# Mutating a minibinder against a bacterial succinyltransferase

The target is the dihydrolipoyllysine-residue succinyltransferase component of the 2-oxoglutarate dehydrogenase complex from Pseudomonadota.

Target sequence: MIYQLSVPAAVPGVEEIRILEWHGEPGTIFETGDLIVELETHKAVVEVRAGQPGILREIDAQPGDWLGVGLRLAVFSDTADEALPESKAPATDILVDFSVI

Starting binder sequence: QSLRERLMDEYFDFVAEETREAERYAERKGFSRKDLVALPRVFADQKRGFLIEVERAPDGEVERLVEERMRRVREAVEEKIREIEAQ

Backbone model:
Amino acid sequence: MIYQLSVPAAVPGVEEIRILEWHGEPGTIFETGDLIVELETHKAVVEVRAGQPGILREIDAQPGDWLGVGLRLAVFSDTADEALPESKAPATDILVDFSVI
Amino acid sequence: QSLRERLMDEYFDFVAEETREAERYAERKGFSRKDLVALPRVFADQKRGFLIEVERAPDGEVERLVEERMRRVREAVEEKIREIEAQ
Repeated sequence: MIYQLSVPAAVPGVEEIRILEWHGEPGTIFETGDLIVELETHKAVVEVRAGQPGILREIDAQPGDWLGVGLRLAVFSDTADEALPESKAPATDILVDFSVI
Repeated sequence: QSLRERLMDEYFDFVAEETREAERYAERKGFSRKDLVALPRVFADQKRGFLIEVERAPDGEVERLVEERMRRVREAVEEKIREIEAQ
């Protein structure tokens, strides 16, 4: 199954984020609890941890620019060789846990 | 807006401005791409735990706490820049 990670709307009051660091690359296998990416908001750091197993397939955003809520950041899959959709069709959101610190 | 809330906003605005100044400095000095990406991390780390620290501080100590944290922001950035320039 194909999943996406988007700029979280679940962090109240957050309009923009900046990526601090990806903790993986395309091909990286994440287990539940693994740190995927660190984000910066105006007031906090947000740690994004996997809420389910998944394989990082594609990174759509890099550290540097401030990004709006809802922008797709990455694509994940259950298996390494799953075909990725060619379109920008919405994918199921990957389960994640956010830690606002 | 309460005094505590205003002081927290001042801190975050300060961190944001110091970040922009440091990034401009680093660009003028021709820091490598790796080092340019490393500077925002120093500033982001200065936001960790600040909200909880301010919420737990006695009302009479909040202003001093914020001033001390602002001072530490500048020290952390200066140290990081010195580290990069010494490589």

All structures and binding outcomes here are computed predictions, and none has been measured.

## Round 1: Pro40Trp

Is Pro40Trp likely to strengthen binding?

Prediction: Yes, likely. Pro40, in the binder's second helix, rests against target Arg18. Tryptophan keeps that contact and reaches target loop residue Gly64, while binder Arg33 gains a hydrogen bond to the backbone of target Pro63. The wider coverage seems to outweigh a lost hydrogen bond between binder Lys47 and the backbone of target His42. Pro40Trp joins the baseline.

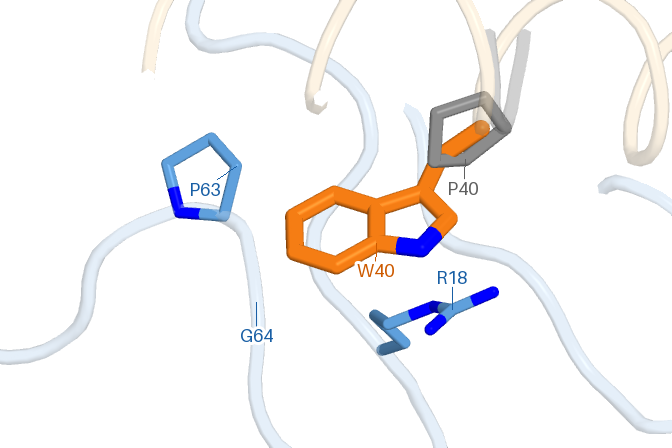
Pro40Trp, with the old side chain gray, the new one orange, and target Arg18, Pro63 and Gly64 blue. Throughout, dashed lines are the polar contacts of just the one model drawn; the description keeps to bonds found in a majority of the models.

## Round 2: Thr19Asp/Arg48Ile

Suppose someone swaps in Thr19Asp/Arg48Ile. Would that be an upgrade for binding?

Prediction: No, a downgrade. Thr19, in the binder's first helix, only grazes target Arg18. Aspartate forms a salt bridge there but sits near the like charge of target Glu40, and binder Glu23 loses its own bridge to that arginine. On the second helix, Ile48 keeps arginine's contacts with target Val45 and Ile101 but forfeits salt bridges to Glu38 and Glu47. Either mutation could be responsible, and neither is kept.

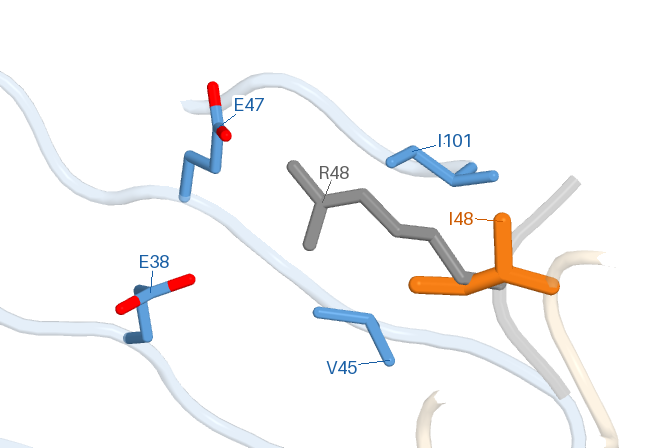
Arg48Ile with target Glu38, Val45, Glu47 and Ile101.

## Round 3: Trp40Glu/Arg41Tyr

True or false: Trp40Glu/Arg41Tyr weakens binding.

Prediction: True, it becomes far weaker, with no reliable bound arrangement. In the baseline, binder Arg41 lies against target Leu20 and pairs with Glu21 and Glu38. Removing its positive charge while replacing the neighboring tryptophan with an acid plausibly suits this acidic patch poorly, though the two effects cannot be separated.

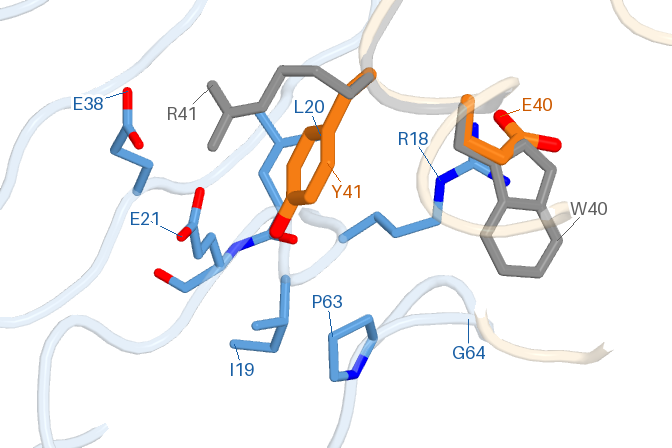
Trp40Glu/Arg41Tyr laid onto the baseline pose, with target Arg18, Leu20, Glu21, Glu38 and Gly64.

## Round 4: Ala44Phe

Is Ala44Phe likely to tighten binding?

Prediction: Yes, likely. Ala44, in the binder's second helix, touches target Leu20 and Glu40, and phenylalanine extends this to Glu38 and Val45. The ring probably fills space over the target's strands, offsetting the loss of binder Arg48's bridge to target Glu38 and binder Lys47's packing against target His42 and Lys43. Ala44Phe is carried forward.

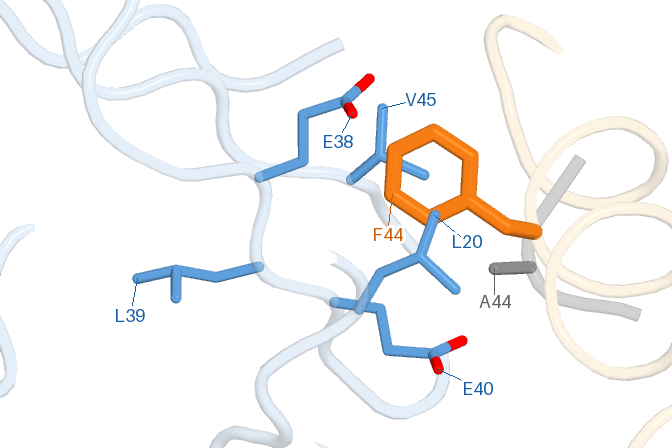
Ala44Phe with target Leu20, Glu38, Glu40 and Val45.

## Round 5: Phe44Asp

Suppose Phe44Asp goes in. Is that an upgrade?

Prediction: No, a large downgrade, and no convincing complex emerges. Aspartate would replace the ring's broad packing with a negative charge near target Glu38 and Glu40, which probably repel it.

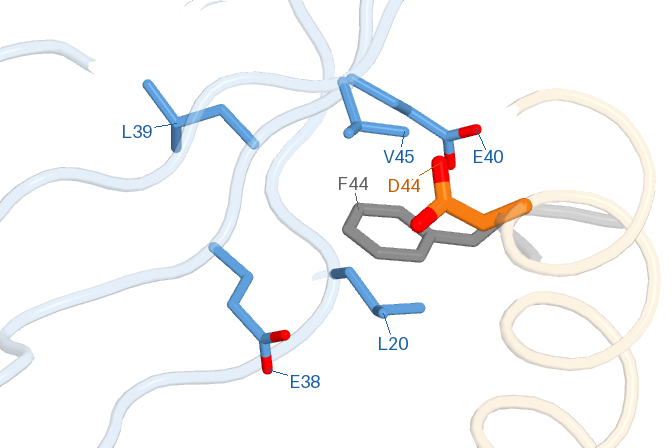
Phe44Asp laid onto the baseline pose, with target Leu20, Glu38, Glu40 and Val45.

## Round 6: Thr19Gln

True or false: Thr19Gln makes this a weaker binder.

Prediction: True, much weaker. Where threonine brushes target Arg18, glutamine hydrogen bonds to target Glu40. However, binder Phe12 and Asp13 both lose contact with target His42, suggesting that the new bond comes at the expense of the first helix's fit.

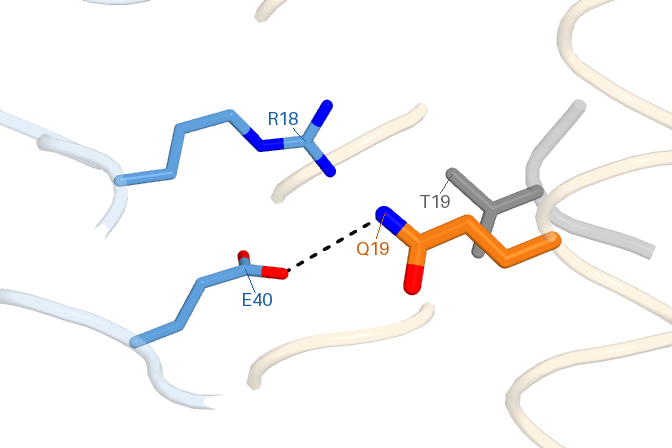
Thr19Gln with target Arg18 and Glu40.

## Round 7: Phe44Met

Is Phe44Met likely to strengthen binding?

Prediction: No, it probably weakens it greatly, and the binder cannot be placed with confidence. Methionine is hydrophobic, but its flexible chain may be a poor substitute for a flat ring across target Leu20, Glu38, Glu40 and Val45.

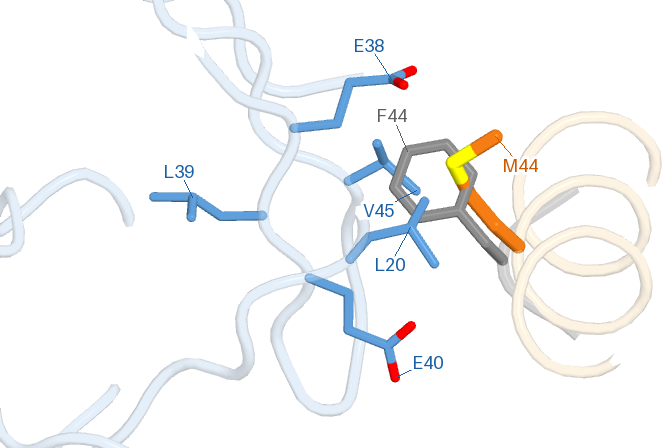
Phe44Met with target Leu20, Glu38, Glu40 and Val45.

## Round 8: Phe12Asp

Would swapping in Phe12Asp be an upgrade?

Prediction: No, a steep downgrade, without a dependable binding geometry. Phe12, in the binder's first helix, leans on target loop residues His42 and Lys43. Aspartate could in principle pair with that lysine, but the ring's packing appears to matter more.

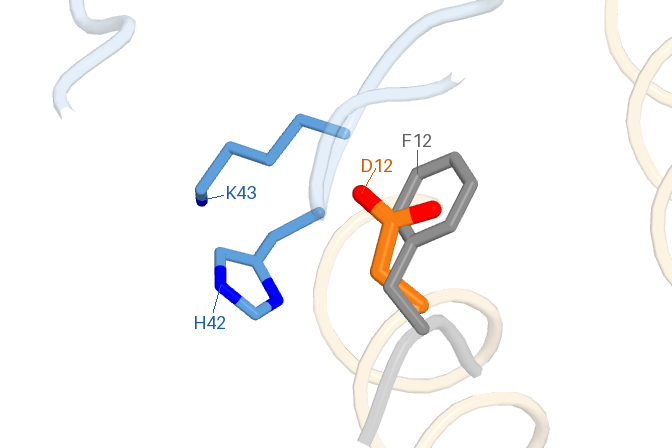
Phe12Asp with target His42 and Lys43.

## Round 9: Asp9Val

True or false: Asp9Val loosens binding.

Prediction: True, it becomes weaker. Asp9, in the binder's first helix, forms a salt bridge with target Lys43, whereas valine makes no lasting contact. The missing charge pair is the likely cause.

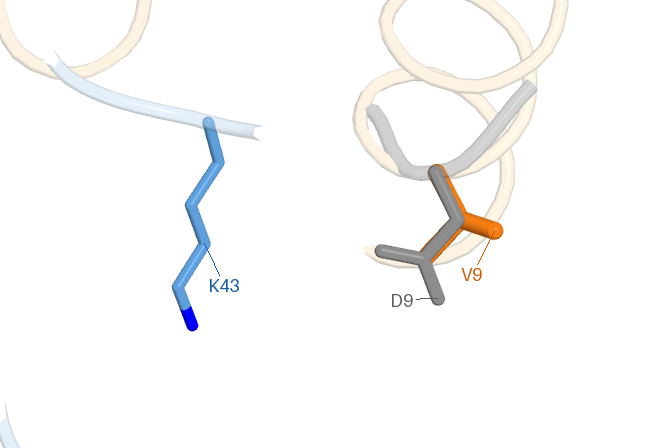
Asp9Val with target Lys43.

## Round 10: Val37Gln/Arg56Gly

Is Val37Gln/Arg56Gly likely to improve binding?

Prediction: Yes, likely by a wide margin. Both sites are in the binder's second helix. Val37 hardly reaches target Leu20, while glutamine's longer, polar side chain hydrogen bonds to its backbone. Binder Lys47 also gains packing against target Val45, and binder Leu51 against target Ala44 and Ile101. Position 56 has no stable target contact before or after, so glutamine is the more obvious explanation, but it is not tested alone. Both mutations enter the baseline.

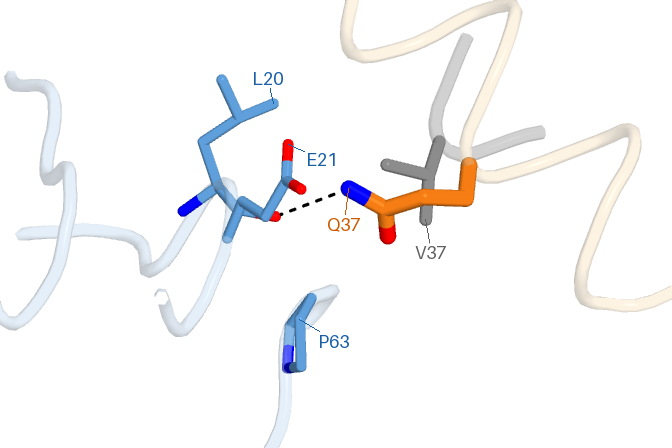
Val37Gln with target Leu20, Glu21 and Pro63.

## Round 11: Glu23His

Suppose Glu23His is introduced. Is that an upgrade?

Prediction: No, a large downgrade. Glu23, in the binder's first helix, pairs with target Arg18, while the mostly neutral histidine finds no steady partner. Binder Arg33 and Trp40 also lose contact with target Pro63, and binder Lys47 stops packing against target Glu40, so the bridge may help seat the wider interface.

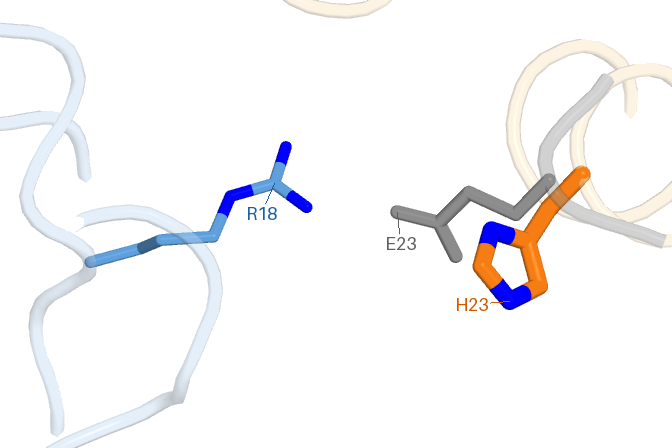
Glu23His with target Arg18.

## Round 12: Phe44Leu

True or false: Phe44Leu weakens binding.

Prediction: True, and greatly. Leucine still touches target Leu20, Glu40 and Val45 but misses Glu38. Binder Lys47 trades packing against target Glu40 for a hydrogen bond to the backbone of target His42, and binder Arg48 regains its bridge to target Glu38. These polar gains apparently cannot replace the ring's coverage.

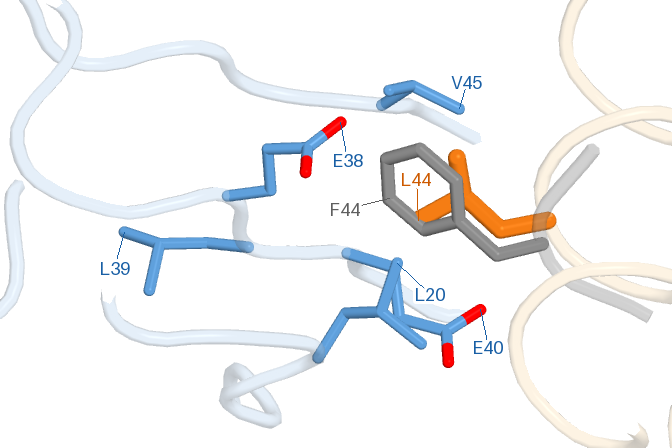
Phe44Leu with target Leu20, Glu38, Glu40 and Val45.

## Round 13: Glu23Trp

Is Glu23Trp likely to strengthen binding?

Prediction: No, it probably weakens it severely, leaving no trustworthy complex. Tryptophan can stack against arginine but cannot form the salt bridge to target Arg18. Together with the histidine result, this points to a need for negative charge here.

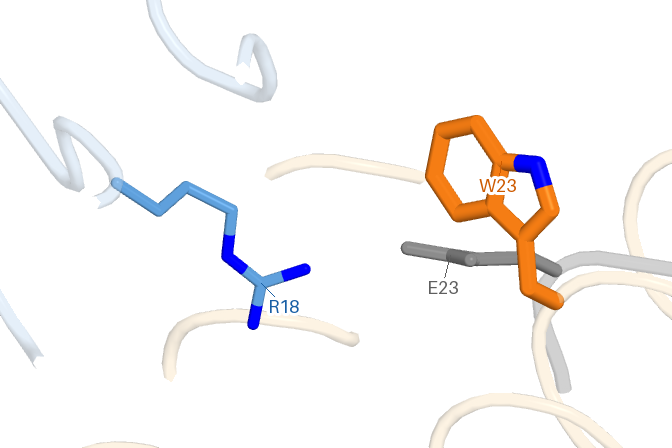
Glu23Trp with target Arg18.

## Round 14: Lys47Ile/Arg48Ile

Suppose someone substitutes Lys47Ile/Arg48Ile. Would binding improve?

Prediction: No, it is a major downgrade, with the binder's placement uncertain. In the baseline, binder Lys47 forms a salt bridge with target Glu40 and a hydrogen bond to the backbone of target Thr41, while binder Arg48 pairs with target Glu47. Isoleucine side chains can do none of this, which probably explains the combined loss.

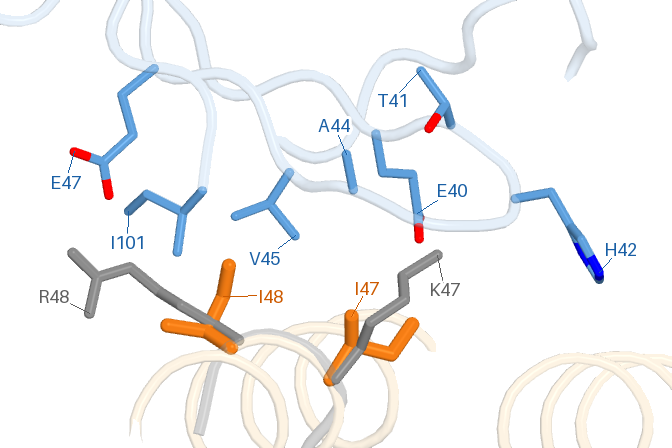
Lys47Ile/Arg48Ile laid onto the baseline pose, with target Glu40, Thr41, Val45 and Glu47.

## Round 15: Ala16Phe

True or false: Ala16Phe makes this a weaker binder.

Prediction: False; binding barely shifts. Ala16, in the binder's first helix, skims target His42, and phenylalanine settles against both His42 and Trp66 of the target. The contacts do not explain why this brings no gain. The baseline keeps alanine.

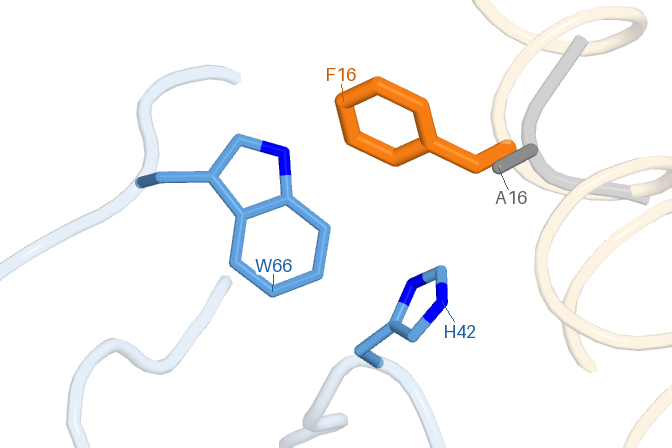
Ala16Phe with target His42 and Trp66.

## Round 16: Lys47Thr

Is Lys47Thr likely to tighten binding?

Prediction: No, it probably weakens it sharply, and no clear docking emerges. Short, neutral threonine presumably lacks both the charge to pair with target Glu40 and the reach to engage target Thr41 and Val45. Replacing this lysine is costly even with binder Arg48 intact.

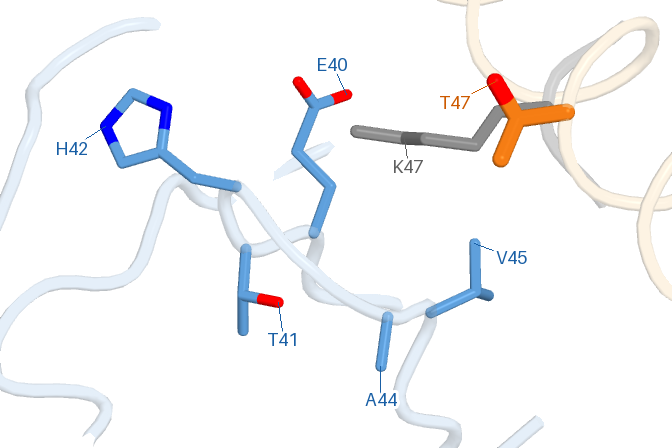
Lys47Thr with target Glu40, Thr41 and Val45.

## Round 17: Phe12Ile/Lys47Asn

Would swapping in Phe12Ile/Lys47Asn be an upgrade?

Prediction: No, a large downgrade, with no credible bound structure. Isoleucine stays hydrophobic but offers no ring to target His42 and Lys43, and asparagine stays polar but offers no charge to target Glu40. Either loss might suffice.

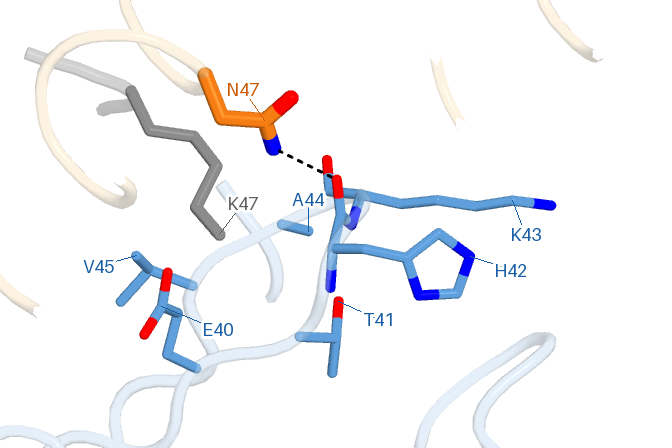
Lys47Asn with target Glu40, Thr41, His42 and Val45.

## Round 18: Phe44Leu/Leu51Glu

True or false: Phe44Leu/Leu51Glu weakens binding.

Prediction: True, it becomes far weaker, and the complex is poorly defined. Binder Leu51 covers nonpolar target Ala44 and Ile101, where glutamate would probably fit badly. Phe44Leu is already very damaging alone, however, so glutamate's share is unknown.

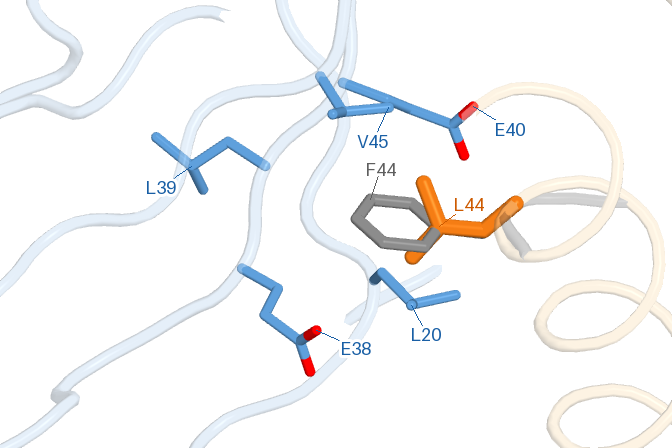
Phe44Leu laid onto the baseline pose, with target Leu20, Glu38, Glu40 and Val45.

## Round 19: Gln37Asn

Is Gln37Asn likely to strengthen binding?

Prediction: No, probably neutral. The shorter amide loses the hydrogen bond to target Leu20's backbone and only brushes target Pro63, to which binder Arg33 also loses its bond. Neither bond seems essential, which cautions against crediting round 10's gain to glutamine's hydrogen bond alone. The baseline keeps Gln37.

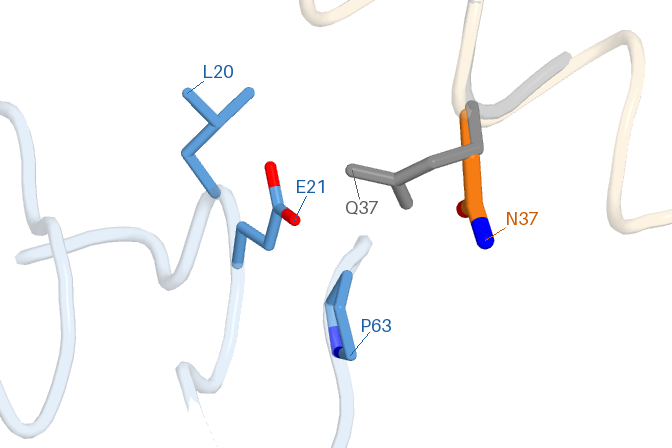
Gln37Asn with target Leu20, Glu21 and Pro63.

## What this target wants from a binder

The best design carries Val37Gln/Pro40Trp/Ala44Phe/Arg56Gly and is predicted to bind far better than the starting one.

Final binder sequence: QSLRERLMDEYFDFVAEETREAERYAERKGFSRKDLQALWRVFFDQKRGFLIEVEGAPDGEVERLVEERMRRVREAVEEKIREIEAQ

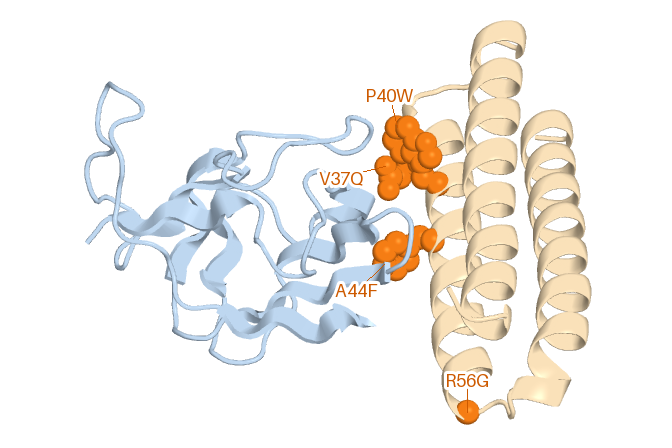
The whole final complex, with the target pale blue, the binder pale orange and side chains that differ from the start as orange spheres.

On the binder's second helix, the predictions favor aromatic packing flanked by positive charge. Phe44 covers the target's strands around Leu20 and Val45, and Trp40 meets the target loop at Pro63 and Gly64. Binder Arg41 pairs with target Glu21 and Glu38, binder Lys47 with target Glu40, and binder Arg48 with target Glu47, although only the lysine is tested alone. Binder Leu51 adds nonpolar contact, and either glutamine or asparagine serves at position 37.

On the first helix, they favor acids at positions 9 and 23, facing target Lys43 and Arg18, and an aromatic ring at 12 against target His42, which binder Asp13 also engages.

They disfavor removing these charges, replacing Phe44 even with leucine or methionine, and putting aspartate at 12 or glutamine at 19. An added contact is no guarantee of better predicted binding, especially when it displaces existing ones.